Side-chain changes in a minibinder directed at a Gnk2-homologous domain

The target was a Gnk2-homologous domain-containing protein from the orchid Apostasia shenzhenica, possibly represented here by a single domain. Its site comprised an exposed strand edge, a neighbouring loop and a helical face on which basic and hydrophobic side chains lay together. All structures and binding effects described here were computed, and none was measured.

Target sequence: MKKEQCPLELSKRLIQGLTCIVRYKVGDQVVDRDDAPDLAFRVYHSPIRVPSHYWDYFNSAVGKEIRQLVRLVPYKWQAYSIRDLEIQLHRNVTLKSVGQCPRNLIISACRRCMEAAMKEILKVCPGVDACGVASPSCSLKYSINATW

Starting binder sequence: EKFKFKDKSKMEEIAEEFFEEFVGAFDGFKLDDQDVELEIEDDIAMLILTDDDDNEVELTLLASKKGGKSFLEVYIFLRKDGSDEDYYYKFEI

Here is the predicted structure of the unmutated complex.
């Protein structure tokens, strides 16, 4: 099912009077070459890693925070989001993360790019105190404000 | 122009009912044994279910205003057995 009909009967009590204007099944079988994300990432990261006894905790915190960020970016105003998370290493530090897609990129392409960017960061940057990836279709990065 | 949700608990109720209605129509996917995340910001409510097999259901509601009319935009993302589907609805409120 692609266009034309709304497949759901919604509860009249909660959404009474709603009128379906538009419905799509987006982008699953024919990808417009102009709409496909460019996943040619350049990776940049700090040479500094947090001490290895923090890695399990640190990598888990980064993974959780980045996953939350990549889910929200496609829907945020101007496809841009910043998040701050306080974490406890040798002291309390701030983990800052930033994600962005171009405004003209369709939501599904931004989602695919952000997800791919997250996977690249998690693959390349275990333990690294600052890391980012970028392609023409999106950027994703994190850093902490600690010195070692 | 964006329409802001007035009441987080009301938005949670709307999101959960919409989500149950839509997810219940999909074979083999259940709400009750998944990790559940709900995030509400000024104009976005997002409900996310994931399971241990990397399956995912993501319901995103956006409220907006244009030309004196209010709209509810609904994005649904499904990942099942490595296959992704996206749906979009726009309703006039």
């Amino acid at each position: 099912m692609k266009k034309e009909q709304c497949p759901l009967e919604l509860s009249k009590r909660l959404i009474q009077g709603l009128t379906c204007i538009v419905r799509y099944k987006v982008g699953d079988q024919v990808v417009d070459r102009d709409d496909a994300p460019d996943l040619a990432f350049r990776v940049y990261h700090s040479p500094i890693r947090v001490p290895s006894h923090y890695w399990d905790y640190f990598n888990s915190a980064v993974g959780k925070e980045i996953r939350q960020l990549v889910r929200l970016v496609p829907y945020k105003w101007q496809a841009y989001s910043i998040r701050d998370l306080e974490i406890q290493l040798h002291r309390n530090v701030t983990l800052k993360s930033v994600g962005q897609c171009p405004r003209n990129l369709i939501i599904s392409a931004c989602r695919r790019c952000m997800e791919a960017a997250m996977k690249e960061i998690l693959k390349v940057c275990p333990g690294v105190d600052a890391c980012g990836v970028a392609s023409p279709s999106c950027s994703l990065k994190y850093s902490i404000n600690a010195t070692w | 122009e964006k329409f802001k949700f007035k009441d987080k608990s009301k938005m949670e109720e709307i999101a959960e009912e919409f989500f149950e209605e839509f997810v219940g129509a999909f074979d083999g996917f259940k709400l009750d044994d998944q990790d559940v995340e709900l995030e509400i910001e000024d104009d976005i409510a997002m409900l996310i279910l994931t399971d241990d097999d990397d399956n995912e259901v993501e319901l995103t509601l956006l409220a907006s205003k244009k030309g004196g009319k209010s709209f509810l935009e609904v994005y649904i993302f499904l990942r099942k057995d490595g296959s992704d589907e996206d749906y979009y609805y726009k309703f006039e409120i």

The binder, 93 residues long, set a helix and a five-stranded sheet against this site. Its fifth strand paired with the target strand running from Thr19 to Lys25, its helix met the loop around target Leu10 and Leu14, and the face of its sheet covered target Arg71, Leu72, Tyr75 and Lys76. Each trial altered the running best and was compared with it.

In the first trial, the binder was given aspartate in place of Glu17 and glutamine in place of Ile44, and its predicted grip was loosened. Glu17, on the helix, had rested against target Leu14, and Ile44, on the second strand, against target Tyr75 and Lys76. The variant could not be placed reliably. Shorter reach at one position or added polarity at the other may have been responsible.

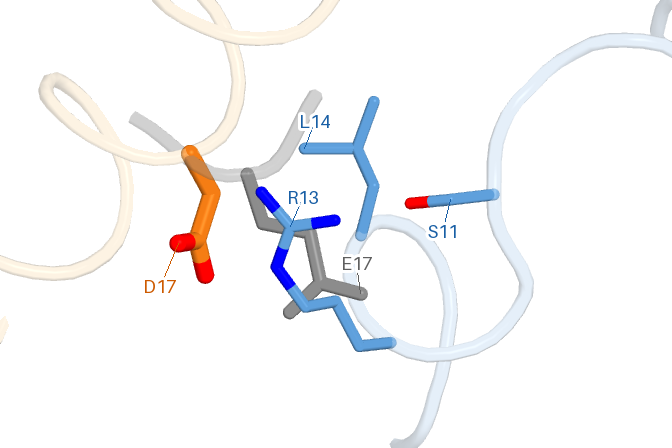
Aspartate in place of binder Glu17 is shown with target Ser11, Arg13 and Leu14, with the old side chain gray, the new one orange and target residues blue. The close-ups each come from a single predicted structure, whose polar contacts are dashed; some don't hold up in repeat predictions, and the text doesn't count them.

The second trial, with lysine in place of Glu37 and glutamine in place of Glu56, gave an impaired binder by prediction. Glu37, on the first strand, had formed a salt bridge with target Arg71, which Glu56, on the third, only grazed. No dependable binding arrangement emerged. Removing negative charge and adding positive charge beside an arginine was a plausible cause.

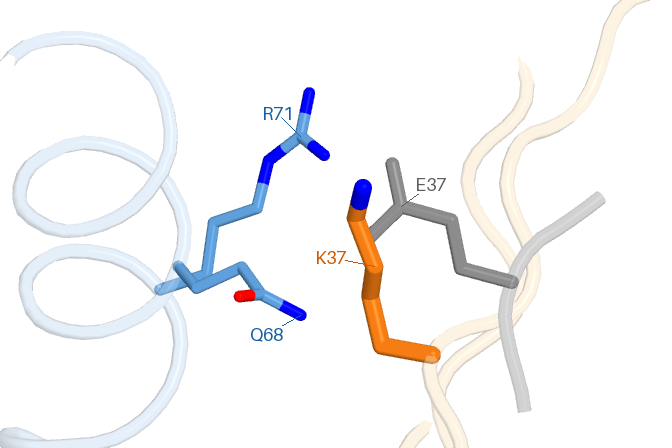
Lysine in place of binder Glu37 is shown with target Gln68 and Arg71.

With aspartate in place of Glu41 and tyrosine in place of Phe91, predicted affinity increased relative to the running best. On the first strand, the shorter Asp41 kept the salt bridge to target Lys76 and also packed against Leu72. On the fifth, Tyr91 retained contact with target Leu18, Thr19 and Cys20 but left Leu10. Binder Glu39 lost its salt bridge to target Arg83. Neither change could be credited alone, and both were carried forward.

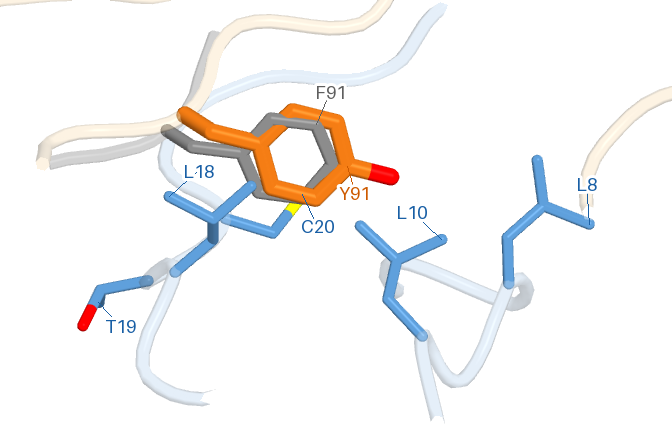
Tyrosine in place of binder Phe91 is shown with target Leu8, Leu10, Leu18, Thr19 and Cys20.

Modelled binding with arginine in place of Glu21 and lysine in place of Glu58 worsened greatly. Glu21, on the helix, had touched target Leu10, while Glu58, on the third strand, had hydrogen-bonded to target Tyr75 and paired with Arg111. The variant's position on the target was uncertain. Both changes reversed a charge, probably introducing repulsion from a site rich in arginine and lysine.

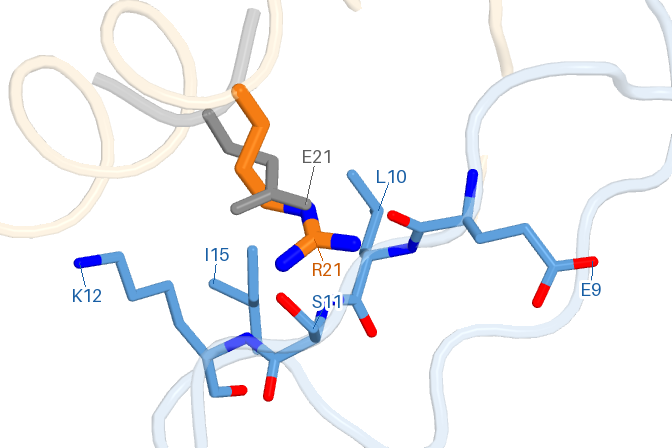
Arginine in place of binder Glu21, overlaid on the earlier design's pose, is shown with target Glu9, Leu10, Ser11, Lys12 and Ile15.

Relative to the running best, tyrosine in place of Ile44 sharply weakened the predicted association. The isoleucine had nestled among target Leu72, Tyr75 and Lys76, and no convincing complex was found without it. The aromatic ring was presumably too bulky for this space.

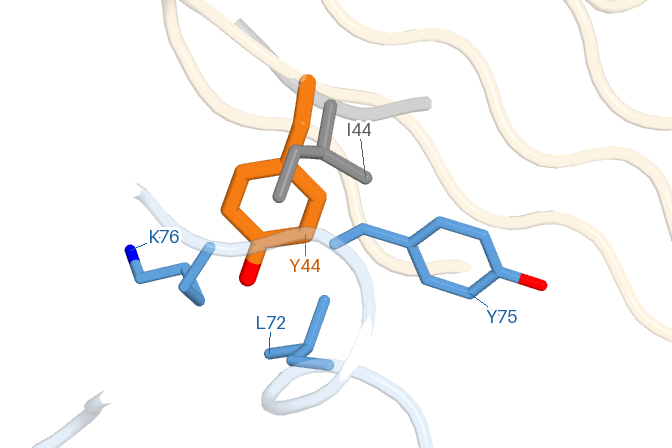
Tyrosine in place of binder Ile44, overlaid on the earlier design's pose, is shown with target Leu72, Tyr75 and Lys76.

The variant with glutamate in place of Ala25 and valine in place of Ile48 was predicted to engage the target more strongly than the running best did. Ala25, on the helix, had made no persistent contact, whereas Glu25 formed a salt bridge with target Arg23. Val48, on the second strand, packed against target Arg71 as isoleucine had. Binder Glu39 regained its pairing with target Arg83, and binder Glu58 lost its own with Arg111. The new bridge at position 25 was an attractive explanation but was not tested separately. Both changes were retained.

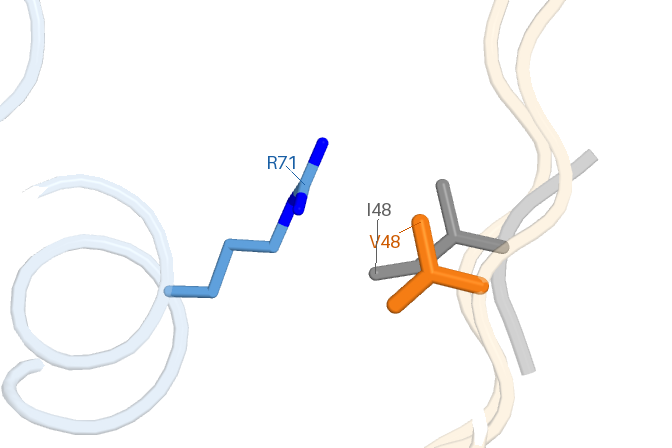
Valine in place of binder Ile48 is shown with target Arg71.

The binder was next altered by valine in place of Ile44 and isoleucine in place of Met46, and its computed grip slackened. Val44 touched target Leu72 instead of Tyr75 and Lys76. Nearby on the second strand, Ile46 preserved the methionine's contacts with target Arg71, Leu72 and Tyr75. Binder Glu39 reached target Gln68, but binder Glu56 lost a salt bridge with Arg71. The new pair may have covered the target helix less completely.

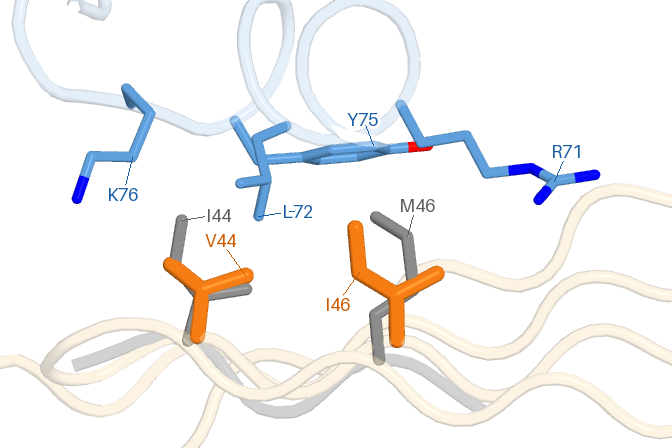
Isoleucine in place of binder Met46 and valine in place of Ile44 are shown with target Arg71, Leu72, Tyr75 and Lys76.

For alanine in place of Ile44, the predicted verdict was a severely impaired binder. Packing against target Tyr75 and Lys76 gave way to a complex too uncertain to interpret. Taken with the tyrosine result, this suggested a space that a methyl group underfilled and a ring overfilled.

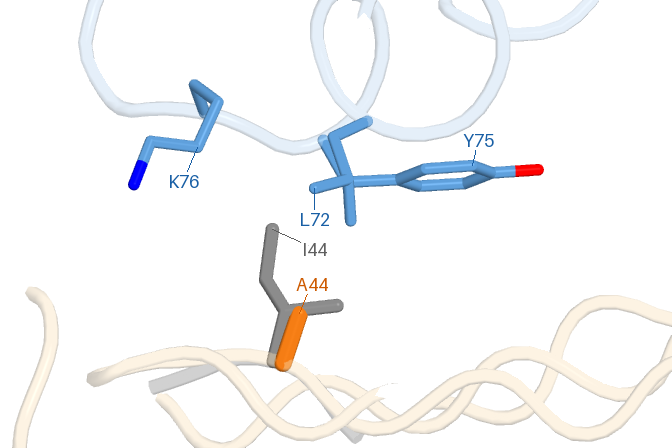
Alanine in place of binder Ile44 is shown with target Leu72, Tyr75 and Lys76.

With leucine in place of Glu17 and methionine in place of Lys90, expected affinity fell below that of the running best. Glu17 had by now packed along target Lys12, Leu14 and Ile15 and hydrogen-bonded to the backbone of the last two. Leucine, unable to make such bonds, merely touched Arg13 and Leu14. On the fifth strand, Met90 kept the backbone bonds to target Ile21 and Val22 but lost the lysine's packing against them. Target Arg111 exchanged binder Asp86 for Glu56 and Glu58 as partners. Either change might have caused the decline.

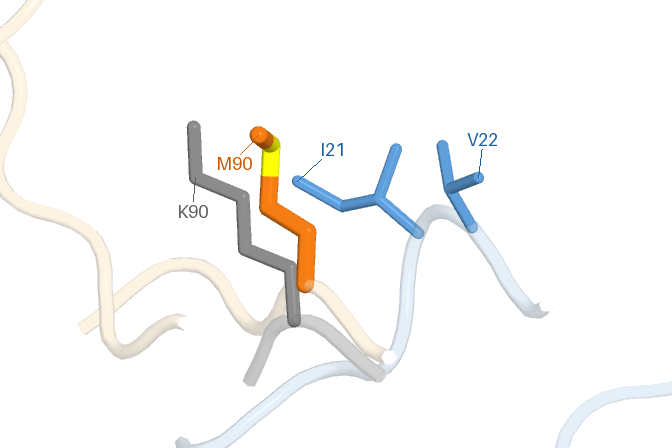
Methionine in place of binder Lys90 is shown with target Ile21 and Val22.

Predicted binding with asparagine in place of Asp86 and phenylalanine in place of Tyr88 deteriorated markedly. These fifth-strand residues had made backbone hydrogen bonds to target Val26 and Tyr24, respectively, and Asp86 had also paired with target Arg111. No trustworthy placement remained. Since both replacements could still form backbone bonds, the missing charge or hydroxyl group was the likelier cause.

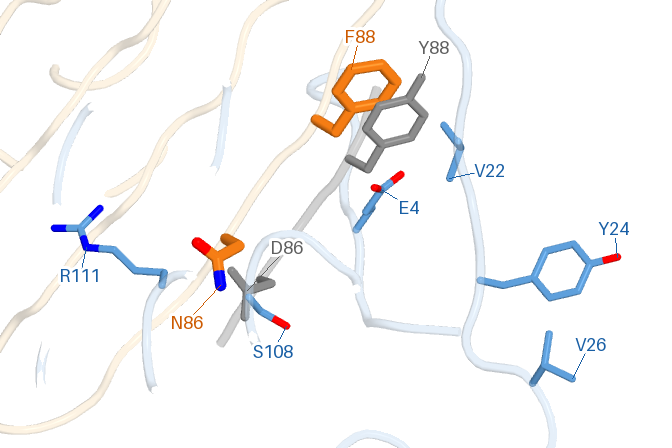
Asparagine in place of binder Asp86 and phenylalanine in place of Tyr88 are shown with target Glu4, Val22, Tyr24, Val26, Ser108 and Arg111.

Glutamine in place of Asp84 weakened the modelled association. The aspartate, on the fifth strand, had only brushed target Gly27 and Asp28, while glutamine packed against Arg112. Binder Glu58 and Tyr91 gained contacts with target Arg111 and Ile15, respectively, but binder Glu56 came close to target Glu115. That repulsion, or the loss of negative charge near the arginines, may have outweighed the gains.

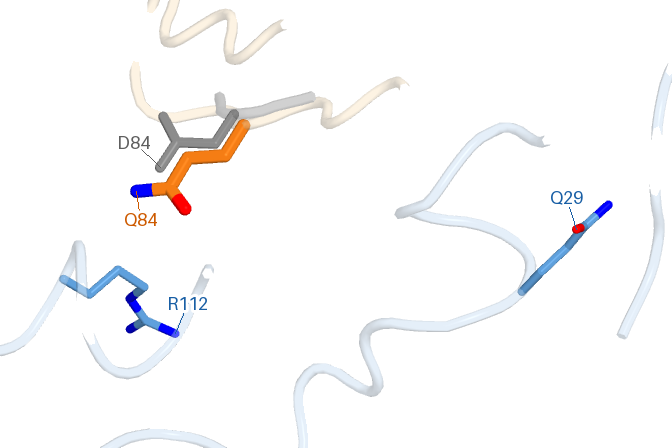
Glutamine in place of binder Asp84 is shown with target Gln29 and Arg112.

The variant with aspartate in place of Glu37 and isoleucine in place of Val48 was computed to engage the target less strongly than the running best did. The salt bridge from position 37 and the packing from position 48, both to target Arg71, persisted, so the contacts did not explain the result.

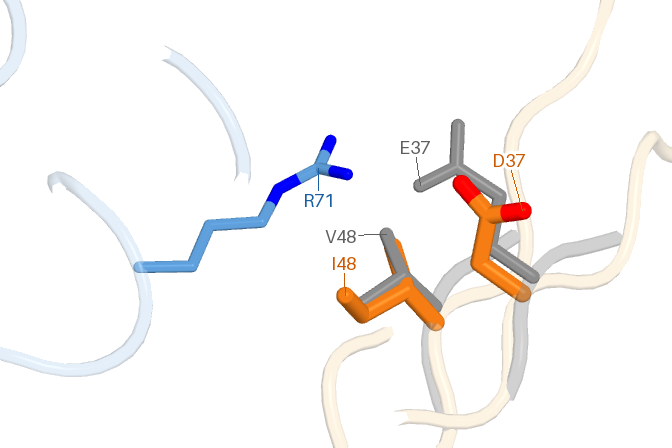
Isoleucine in place of binder Val48 and aspartate in place of Glu37 are shown with target Arg71.

When the binder received isoleucine in place of Glu39, its predicted grip was greatly tightened. The glutamate, on the first strand, had touched target Leu72 and paired with Arg83. Isoleucine packed against Gln68, Arg71 and Leu72, while binder Asp41 took over the salt bridge to Arg83. A hydrophobic side chain probably suited the leucine and the aliphatic stems of its neighbours better, and the charge pairing survived through another residue. This change was carried forward.

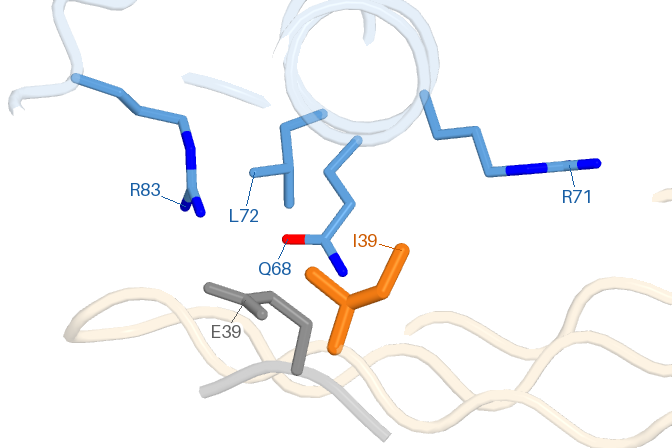
Isoleucine in place of binder Glu39 is shown with target Gln68, Arg71, Leu72 and Arg83.

Methionine in place of Glu92 yielded a much poorer binder by prediction. This fifth-strand position kept its backbone bond to target Thr19 but no longer packed against Ile21. Binder Phe3 and Phe18 lost contact with target Leu18, and binder Asp41 with Arg83. Target Arg111 gained salt bridges to binder Glu56 and Glu58 but lay close to the like-charged binder Arg79. Such scattered effects suggested that the whole binder had shifted.

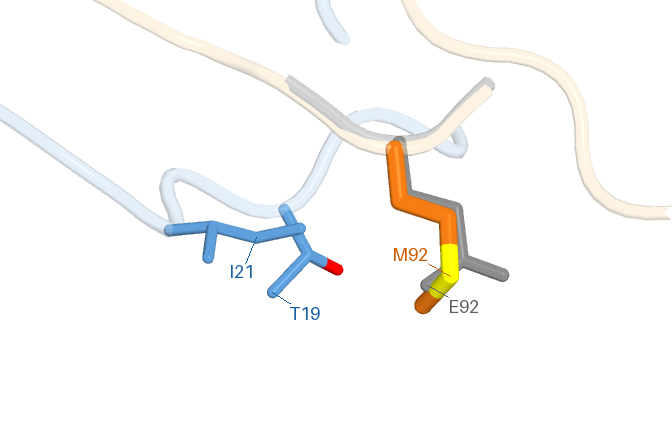
Methionine in place of binder Glu92 is shown with target Thr19 and Ile21.

With valine in place of both Ile44 and Lys90, predicted affinity dropped far below that of the running best. Ile44 had packed against target Leu72, Tyr75 and Lys76, and Lys90 had paired through its backbone with target Ile21 and Val22. The variant had no well-defined position, and the loss could not be apportioned from this trial alone.

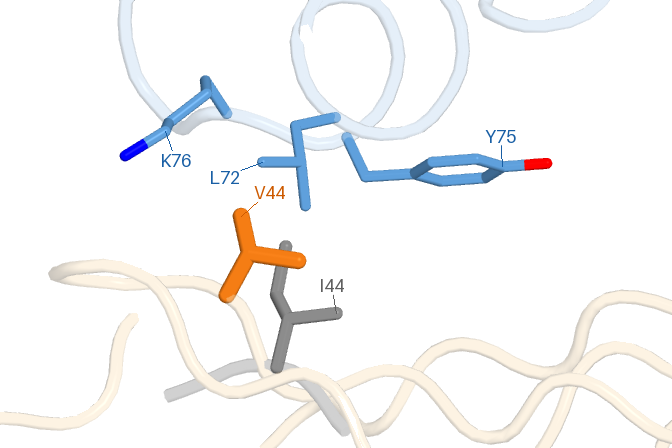
Valine in place of binder Ile44 is shown with target Leu72, Tyr75 and Lys76.

Modelled binding with valine in place of Lys90 alone also worsened greatly. The strand pairing with target Ile21 and Val22 could no longer be established, so this change could have accounted for the preceding result. Valine normally suits strands, and backbone bonds did not explain the loss. Because the unbranched methionine had preserved the pairing, side-chain length or branching may have mattered.

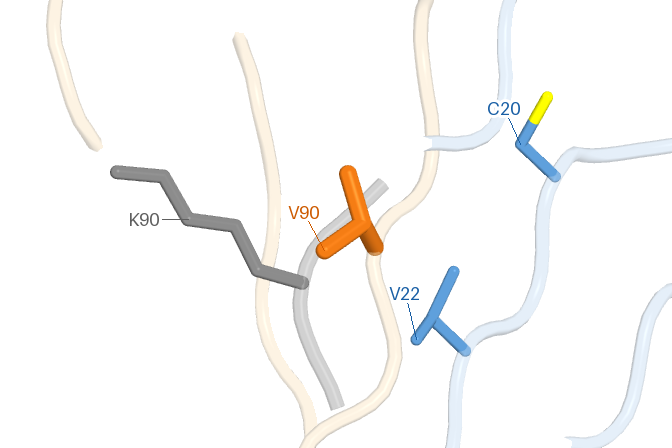
Valine in place of binder Lys90 is shown with target Cys20 and Val22.

The best design overall came from the thirteenth trial and differed from the start by Glu25, Ile39, Asp41, Val48 and Tyr91. It was predicted to bind far better than the starting design, through a confidently modelled interface.

Final binder sequence: EKFKFKDKSKMEEIAEEFFEEFVGEFDGFKLDDQDVELIIDDDIAMLVLTDDDDNEVELTLLASKKGGKSFLEVYIFLRKDGSDEDYYYKYEI

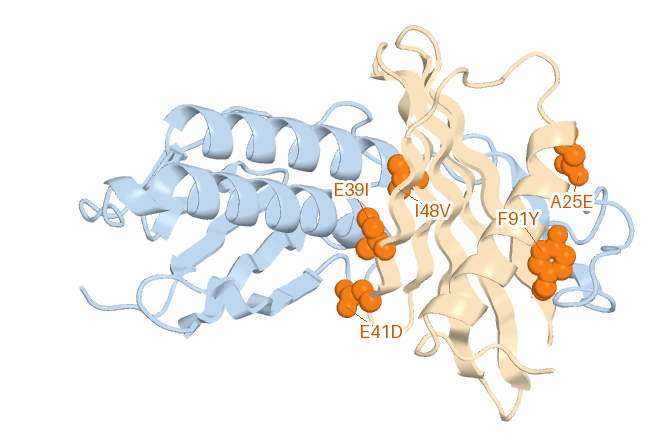
The whole final complex is shown with the target pale blue, the binder pale orange and side chains that differ from the start as orange spheres.

The predictions favored a hydrophobic patch against the target helix carrying Arg71, Leu72 and Tyr75, formed by binder Ile39, Ile44, Met46 and Val48. Isoleucine at 39 gave the clearest gain, and isoleucine at 44 was preferred to both a much smaller and a much larger residue. Around this patch they favored acidic side chains, with binder Glu25 facing target Arg23, Asp41 facing Lys76 and Arg83, Glu56 and Glu58 facing Arg71, and Asp86 facing Arg111. They also favored an intact fifth-strand pairing that retained binder Asp86, Tyr88, Lys90 and Glu92, an aromatic residue at 91, and Glu17 to hydrogen-bond with the target loop. The changes to avoid, on the same evidence, were charge reversals near the basic site, loss of the acid at 84 or 92, resizing at 44 and valine at 90, although positions changed only in pairs remained less certain.